User: What surface of the target, a PqqA binding protein from Pseudomonadota, does this 91-residue minibinder cover?

Target: MNGPSLATTVVPRVGAGFRLQWEPAQDAHVLLYPEGMVKLNPSAGEIMKRCDGERSLGAIVNELETVFNAQGLHGDVEAFVRMAGQQRWLQWD

Starting binder: SNDSLKDFLDSLRNQKVGIEEYRFDTPEIAIKFFIKHLEKIGADSEEAKKVKRDWKKMSIDEALNALRKLLRENGSYDYLYNLEYYMKKRQ

Co-folded model of the target and the binder:
Amino acid sequence: MNGPSLATTVVPRVGAGFRLQWEPAQDAHVLLYPEGMVKLNPSAGEIMKRCDGERSLGAIVNELETVFNAQGLHGDVEAFVRMAGQQRWLQWD
Amino acid sequence: SNDSLKDFLDSLRNQKVGIEEYRFDTPEIAIKFFIKHLEKIGADSEEAKKVKRDWKKMSIDEALNALRKLLRENGSYDYLYNLEYYMKKRQ
Repeated sequence: MNGPSLATTVVPRVGAGFRLQWEPAQDAHVLLYPEGMVKLNPSAGEIMKRCDGERSLGAIVNELETVFNAQGLHGDVEAFVRMAGQQRWLQWD
Repeated sequence: SNDSLKDFLDSLRNQKVGIEEYRFDTPEIAIKFFIKHLEKIGADSEEAKKVKRDWKKMSIDEALNALRKLLRENGSYDYLYNLEYYMKKRQ
């Protein structure tokens, strides 16, 4: 685990200038921005659609573990949220 | 279901796999992107059919303006915003 971890209380939201959209023709979520778009993989889509500025990282992890009947997702979800923050796809206070 | 779970777990463990960025590096790429959207939503007016069939024979500005009108007429406001921003940057 590189760099400082994110607090489970951070509340991520889709970054300014991006719009998250379901794209049925691609069977994927996409991020639309003025210079193009990003096609997301399944986990990125499931995480990003829960980043509504109201759910904490901890709540997002709990929901994903429940929906997918899985455990131990926190580290991987946190790693994605950190990377998405670096790409400005997500932001938080 | 089971395919959805497998896809989620696989992509979570390989987070960079299957994430693709499509930049509008040329106007032809942008035109194809917006035509693909219009095809997906079933836009089938005479104007939509003409752009899909003939966009390579149109000037870039003619094609972009036709797409702008079609996106607006079909209520594709998120895509309309992206197209209008792209067109503004071309000026």

Reply: The binder's first helix lies across the target's helices, around S43 and F68. Its strand pairs with target M37 to K39, and its fifth helix covers target R19, L32 and P34. Structures and outcomes alike are computed here, with nothing measured in a lab. Each mutant is compared with the baseline, the best design so far.

User: Binder Y86 only grazes target P34. Does Y86->L tend to improve or spoil predicted binding?

Reply: It tends to improve it, so this mutant becomes the baseline. L86 has no lasting target contact, leaving no direct explanation. Elsewhere, binder L12, Q15 and K16 gain contacts with target V77, A79 and M83, respectively.

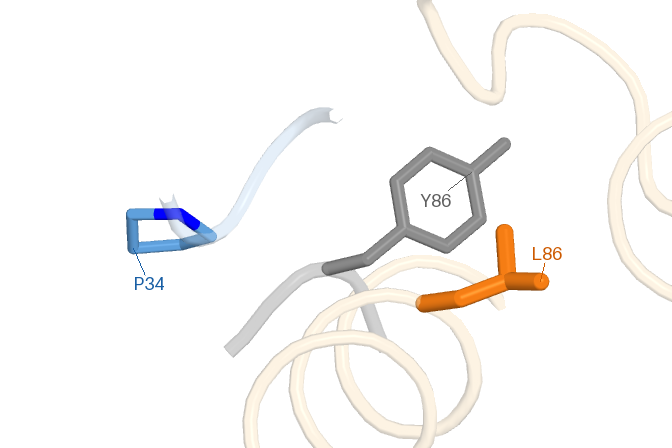
Y86->L beside target P34, with the old side chain gray, the new one orange and target residues blue. Each close-up shows one of several predicted models, with close polar atoms joined by dashes; only those that persist from model to model count as bonds in the text.

User: Binder G18 skims target K39, L40 and N41. Is G18->N expected to bind more poorly, as my colleague thinks?

Reply: Yes, the prediction agrees, and the baseline stays. N18 adds no firm contact, and binder Q15 loses its backbone hydrogen bond to target N41. Glycine may allow a loop shape that a side chain disturbs.

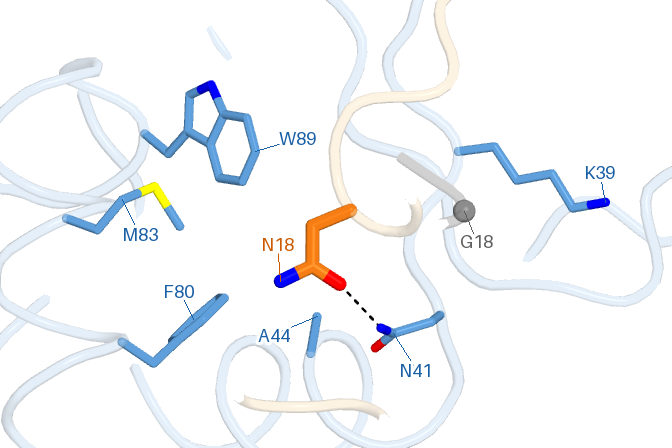
G18->N near target K39, N41 and W89, with the old binder laid onto the new pose.

User: Binder Y79, in the fifth helix, hydrogen-bonds to target Q21 and E23 and rests against L32. Is Y79->M predicted to bind more strongly?

Reply: No, it appears weaker in the model and is dropped. Methionine still meets target E23 and L32, but lacks the hydroxyl for those hydrogen bonds, which probably explains the loss.

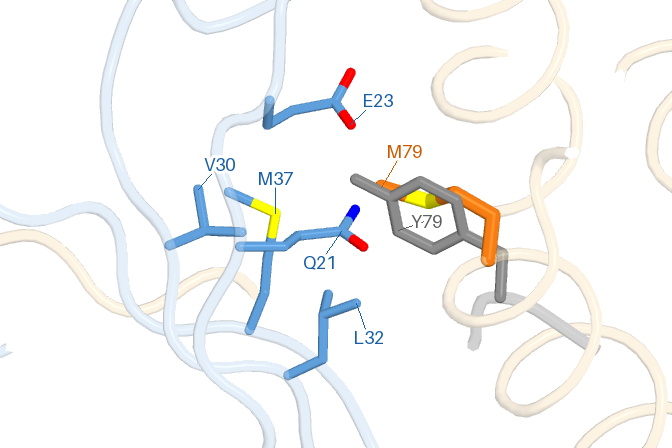
Y79->M among target Q21, E23, L32 and M37.

User: Binder E21, on the strand, hydrogen-bonds to target Y33, and binder H37, in the second helix, to target E23. What consequence does E21->I/H37->Y/Y79->M have?

Reply: Predicted binding becomes weaker, so none is kept. I21 lies against target V38 and W89, Y37 retains the bond to target E23, and M79 again lacks tyrosine's hydrogen bonds. That loss may contribute, as may binder K40 approaching the like-charged target K39.

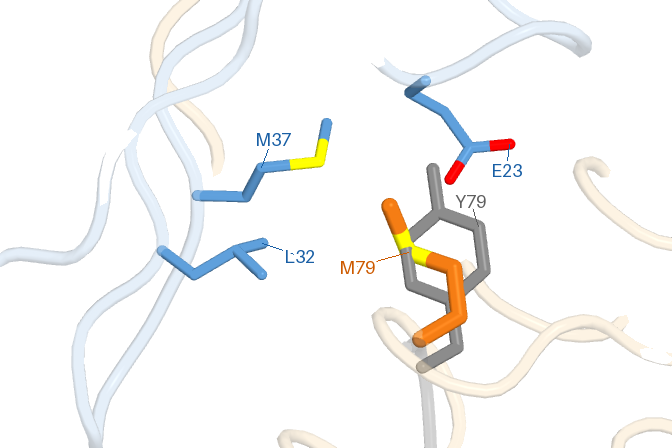
Y79->M near target E23, L32 and M37, with the old binder laid onto the new pose.

User: Binder Y85 covers the target's loop residues P34 and E35, hydrogen-bonding to the latter. Would Y85->Q make the binder better?

Reply: Probably not; it looks worse in the prediction and is set aside. Q85 reaches only target P34, suggesting that the ring's broader coverage helps this baseline.

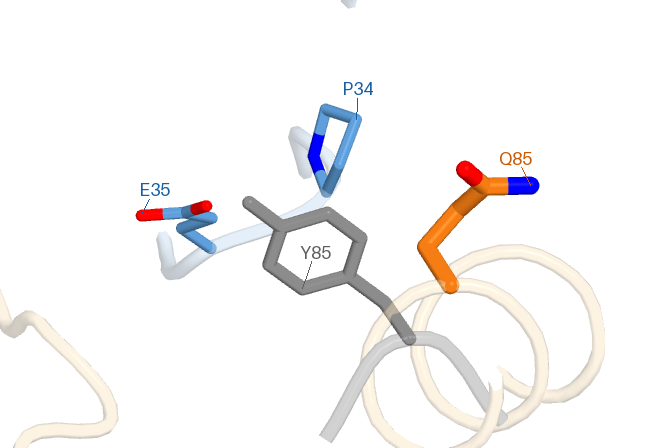
Y85->Q beside target P34 and E35.

User: Binder I19, in a loop, nestles against target N41 and W89. With I19->T, does the modelled binder become less sticky?

Reply: Yes, it is predicted to be less sticky, so isoleucine stays. T19 touches target K39, L40 and N41 but leaves W89. A smaller, more polar side chain is probably a poorer partner for that indole ring.

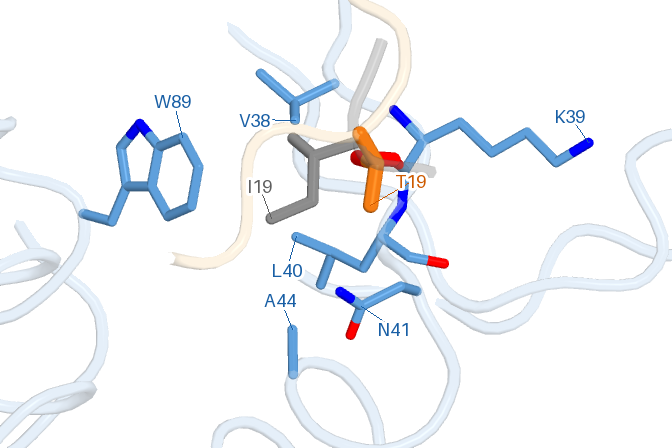
I19->T among target K39, L40, N41 and W89.

User: Binder F8, in the first helix, sits among target S43, E46, L64, F68 and L73. Does F8->V tend to improve or spoil predicted binding?

Reply: It tends to spoil it, and F8 remains. Valine touches target P42, S43, E46 and F68 but falls short of L64 and L73, probably leaving a hydrophobic pocket underfilled.

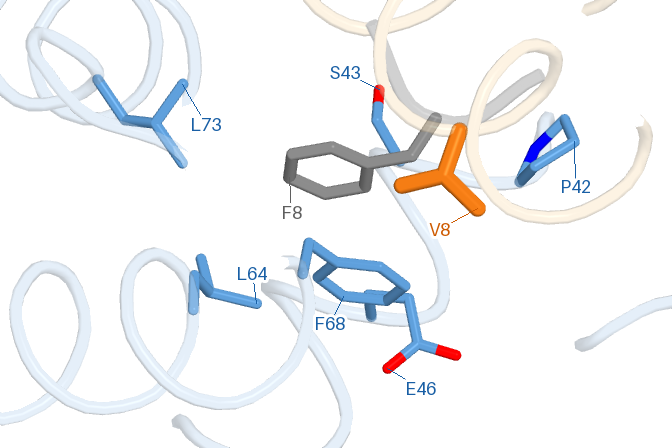
F8->V among target S43, E46, L64, F68 and L73.

User: Binder R13 just brushes target D76, while binder Y85 meets target P34 and E35. Is my colleague right to expect poorer binding from R13->N/Y85->F?

Reply: No, predicted binding is comparable, and the baseline stands. N13 remains marginal, and F85 covers both loop residues without the hydrogen bond. The ring seems to matter more than its hydroxyl.

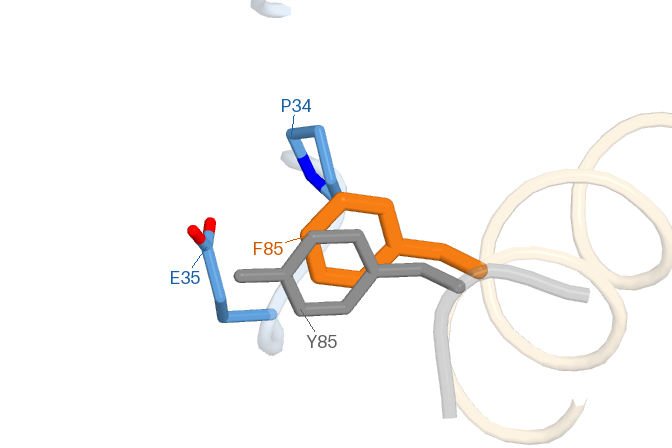
Y85->F beside target P34 and E35.

User: Binder Q15 hydrogen-bonds to target N41 and D76 and touches A79 and F80. On the binder's strand, Y22 contacts target M37 and K39, and R23 bonds to target Y33. Is Q15->G/Y22->F/R23->K predicted to bind more strongly?

Reply: No, it appears comparable and is not adopted. F22 preserves the backbone pairing with target M37, and K23 the bond to target Y33. G15 loses nearly all contact, so glutamine may be dispensable, unless the other substitutions compensate.

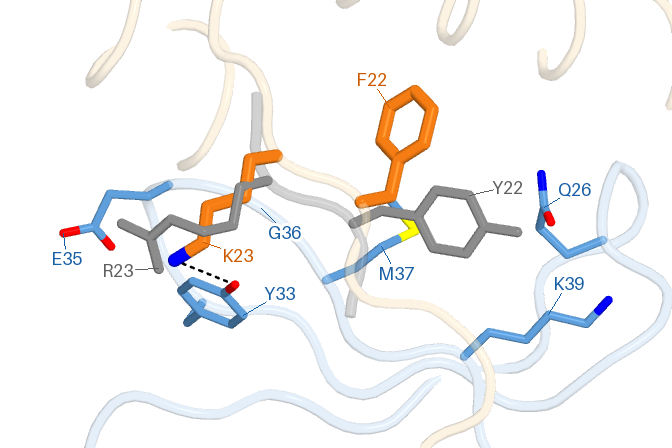
Y22->F/R23->K near target Y33, M37 and K39.

User: Binder H37 bonds to target E23, binder K40 touches target P24 and A25, and binder N82 hydrogen-bonds to the target backbone at Y33 and P34. What does H37->N/K40->W/N82->L do?

Reply: Predicted binding becomes much weaker, and the mutant is discarded. W40 keeps lysine's neighbours, but N37 loses steady contact and L82 merely rests on target P34. The missing hydrogen bonds are a plausible cause, though no substitution is isolated.

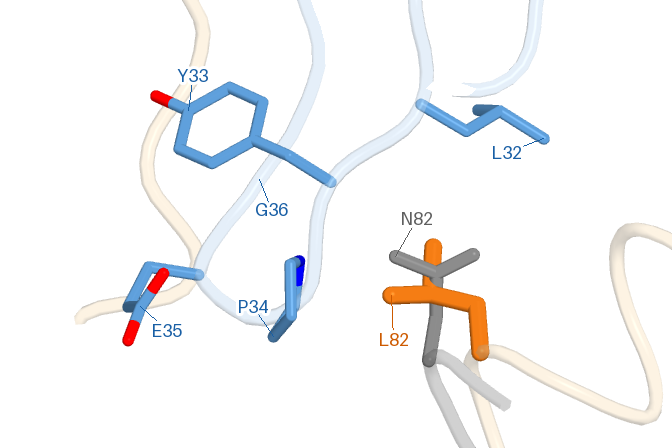
N82->L beside target L32, Y33 and P34.

User: Binder D78 forms a salt bridge with target R19, and binder I19 contacts target N41 and W89. Would I19->Y/D78->W make the binder better?

Reply: Probably not; the prediction is far worse, so the baseline holds. The binder cannot be placed reliably, so its new contacts are unknown. Either bulky ring might crowd the interface.

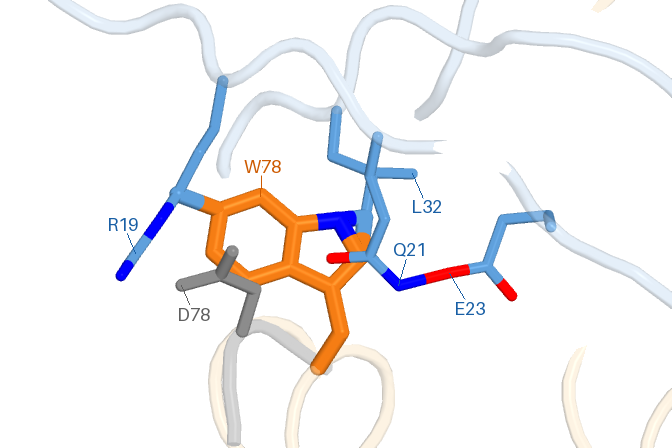
D78->W with target R19, Q21, E23 and L32.

User: Binder D3 and Y81 have no stable target contacts, while Y79 bonds to target Q21 and E23. With D3->V/Y79->M/Y81->W, does the modelled binder become less sticky?

Reply: No, it is predicted to be stickier and becomes the baseline. V3 settles against target P42, E46 and F68, and W81 spreads over target R19, L32, Y33 and P34, while M79 hardly engages. Since Y79->M alone is unfavorable, the added packing at one or both other sites probably outweighs its cost.

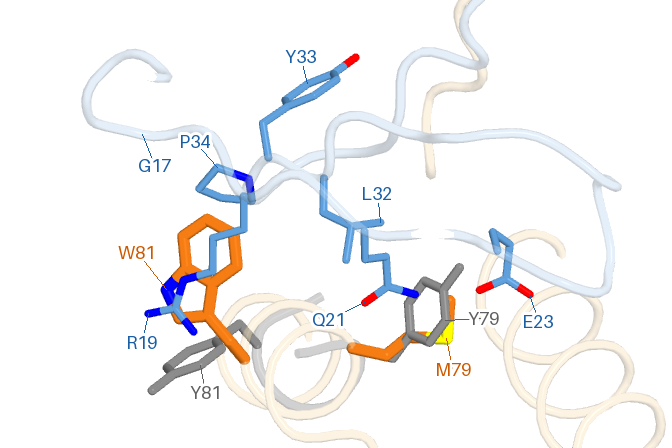
Y79->M/Y81->W near target R19, E23, L32 and P34.

User: Binder D78 still pairs with target R19, and binder Y85 with target P34 and E35. Does D78->P/Y85->Q tend to improve or spoil predicted binding?

Reply: It tends to improve it, and both substitutions join the baseline. P78 meets target Q21, Q85 touches target P34, and binder M79 and N82 close onto target L32. Y85->Q alone hurts an earlier baseline, so proline may be helping to seat the helix, but it is never tested separately.

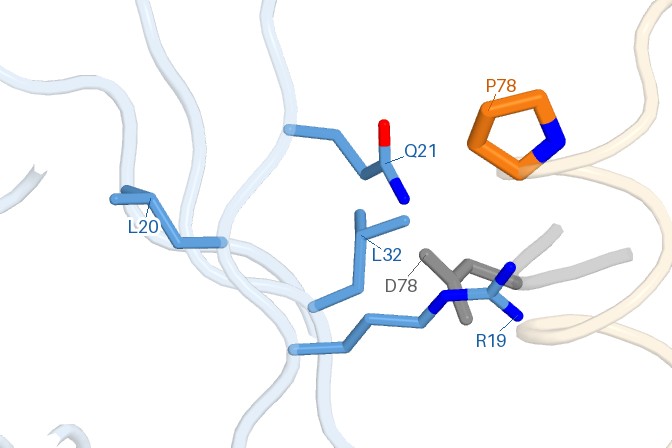
D78->P near target R19, Q21 and L32.

User: Binder S1 lightly touches target E46, K49, V67 and F68. Binder N82 lies on target L32 and bonds to the backbone of Y33. Is S1->Y/N82->F expected to bind more poorly, as my colleague suspects?

Reply: Yes, far more poorly in the prediction, so neither is kept. Y1 finds no steady partner, and F82 contacts target L32, G36 and M37 without the hydrogen bond. Both hydrophobic replacements of N82 accompany large losses, suggesting that its amide matters, although neither comes alone.

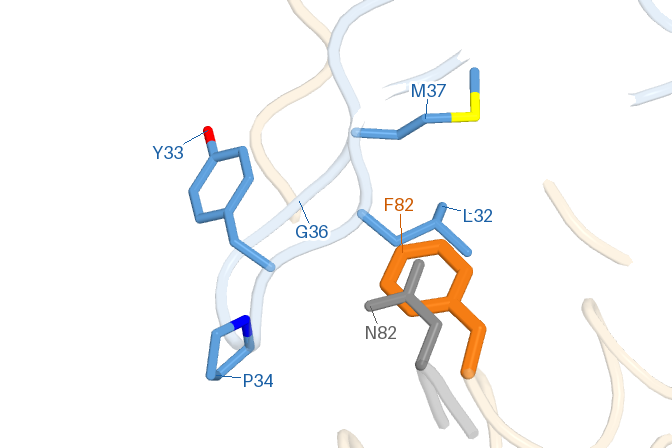
N82->F among target L32, Y33, G36 and M37.

User: Binder E21 bonds to target Y33 and touches V38, while binder L86 grazes target P34. Is E21->I/L86->Y predicted to bind more strongly?

Reply: Yes, it appears stronger in the model and becomes the baseline. I21 trades the hydrogen bond for nonpolar contact with target V38 and W89, while the restored Y86 stays peripheral. Isoleucine is the likelier contributor, though it is not isolated and also appears in an unfavorable triple mutant.

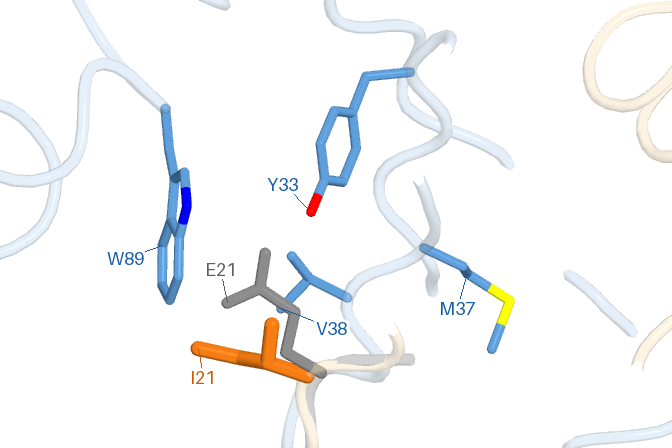
E21->I near target Y33, V38 and W89.

User: Binder F8 fills the pocket at target L64, F68 and L73, binder I21 meets target V38 and W89, and binder Q85 touches target P34. What consequence does F8->Q/I21->V/Q85->F have?

Reply: Predicted binding becomes much weaker, and the baseline stays. Q8 hydrogen-bonds to the backbone of target S43 but gives up the pocket, V21 loses target W89, and F85 touches only target P34. Binder V3 also loses its contacts. Removing F8's ring probably contributes, given the result of F8->V.

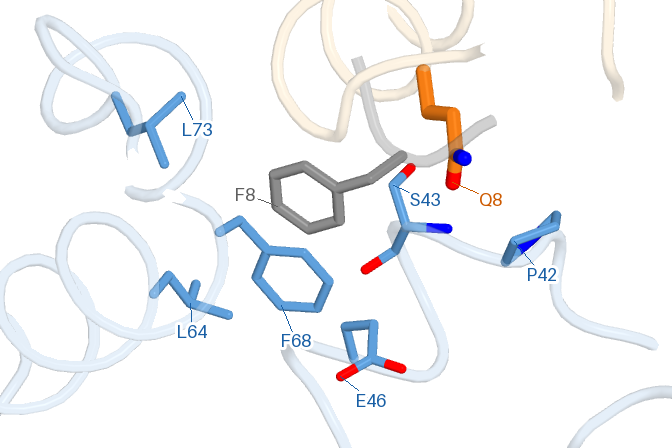
F8->Q among target S43, L64, F68 and L73.

User: Which design is best overall?

Reply: The one carrying D3->V/E21->I/D78->P/Y79->M/Y81->W/Y85->Q. It ranks far above the start, with a confidently predicted interface.

Final binder: SNVSLKDFLDSLRNQKVGIEIYRFDTPEIAIKFFIKHLEKIGADSEEAKKVKRDWKKMSIDEALNALRKLLRENGSYPMLWNLEQYMKKRQ

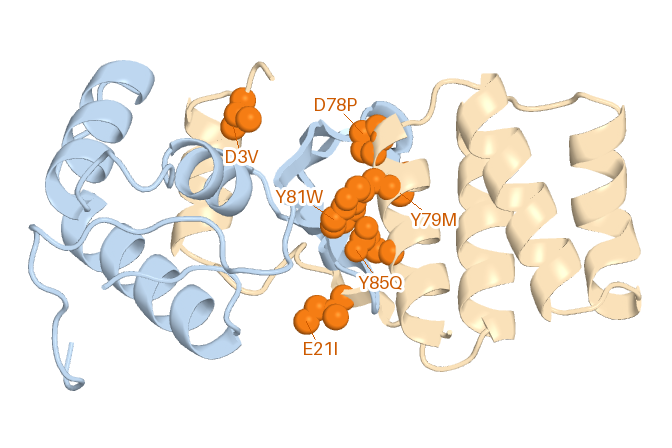
The final complex, with the target pale blue, the binder pale orange and side chains that differ from the start as orange spheres.

User: What does this target want from a binder?

Reply: The predictions favor a large hydrophobic side chain, binder F8, reaching target L64, F68 and L73. They also favor glycine at binder position 18 and isoleucine at 19 beside target W89, leading into a strand paired with target M37 to K39.

Combined substitutions give less direct support for binder V3 near target F68, binder I21 on target V38 and W89, binder P78 by target Q21, and binder W81 over target R19 and L32. Binder position 82 appears to need a small amide that bonds to the target backbone. Tyrosine is preferred at binder positions 79 and 85 in single comparisons, so the final M79 and Q85 may simply be passengers.

The predictions argue against shrinking binder F8 or I19 or making them polar, against hydrophobic replacements for N82, and against bulky rings at binder positions 19 and 78 together.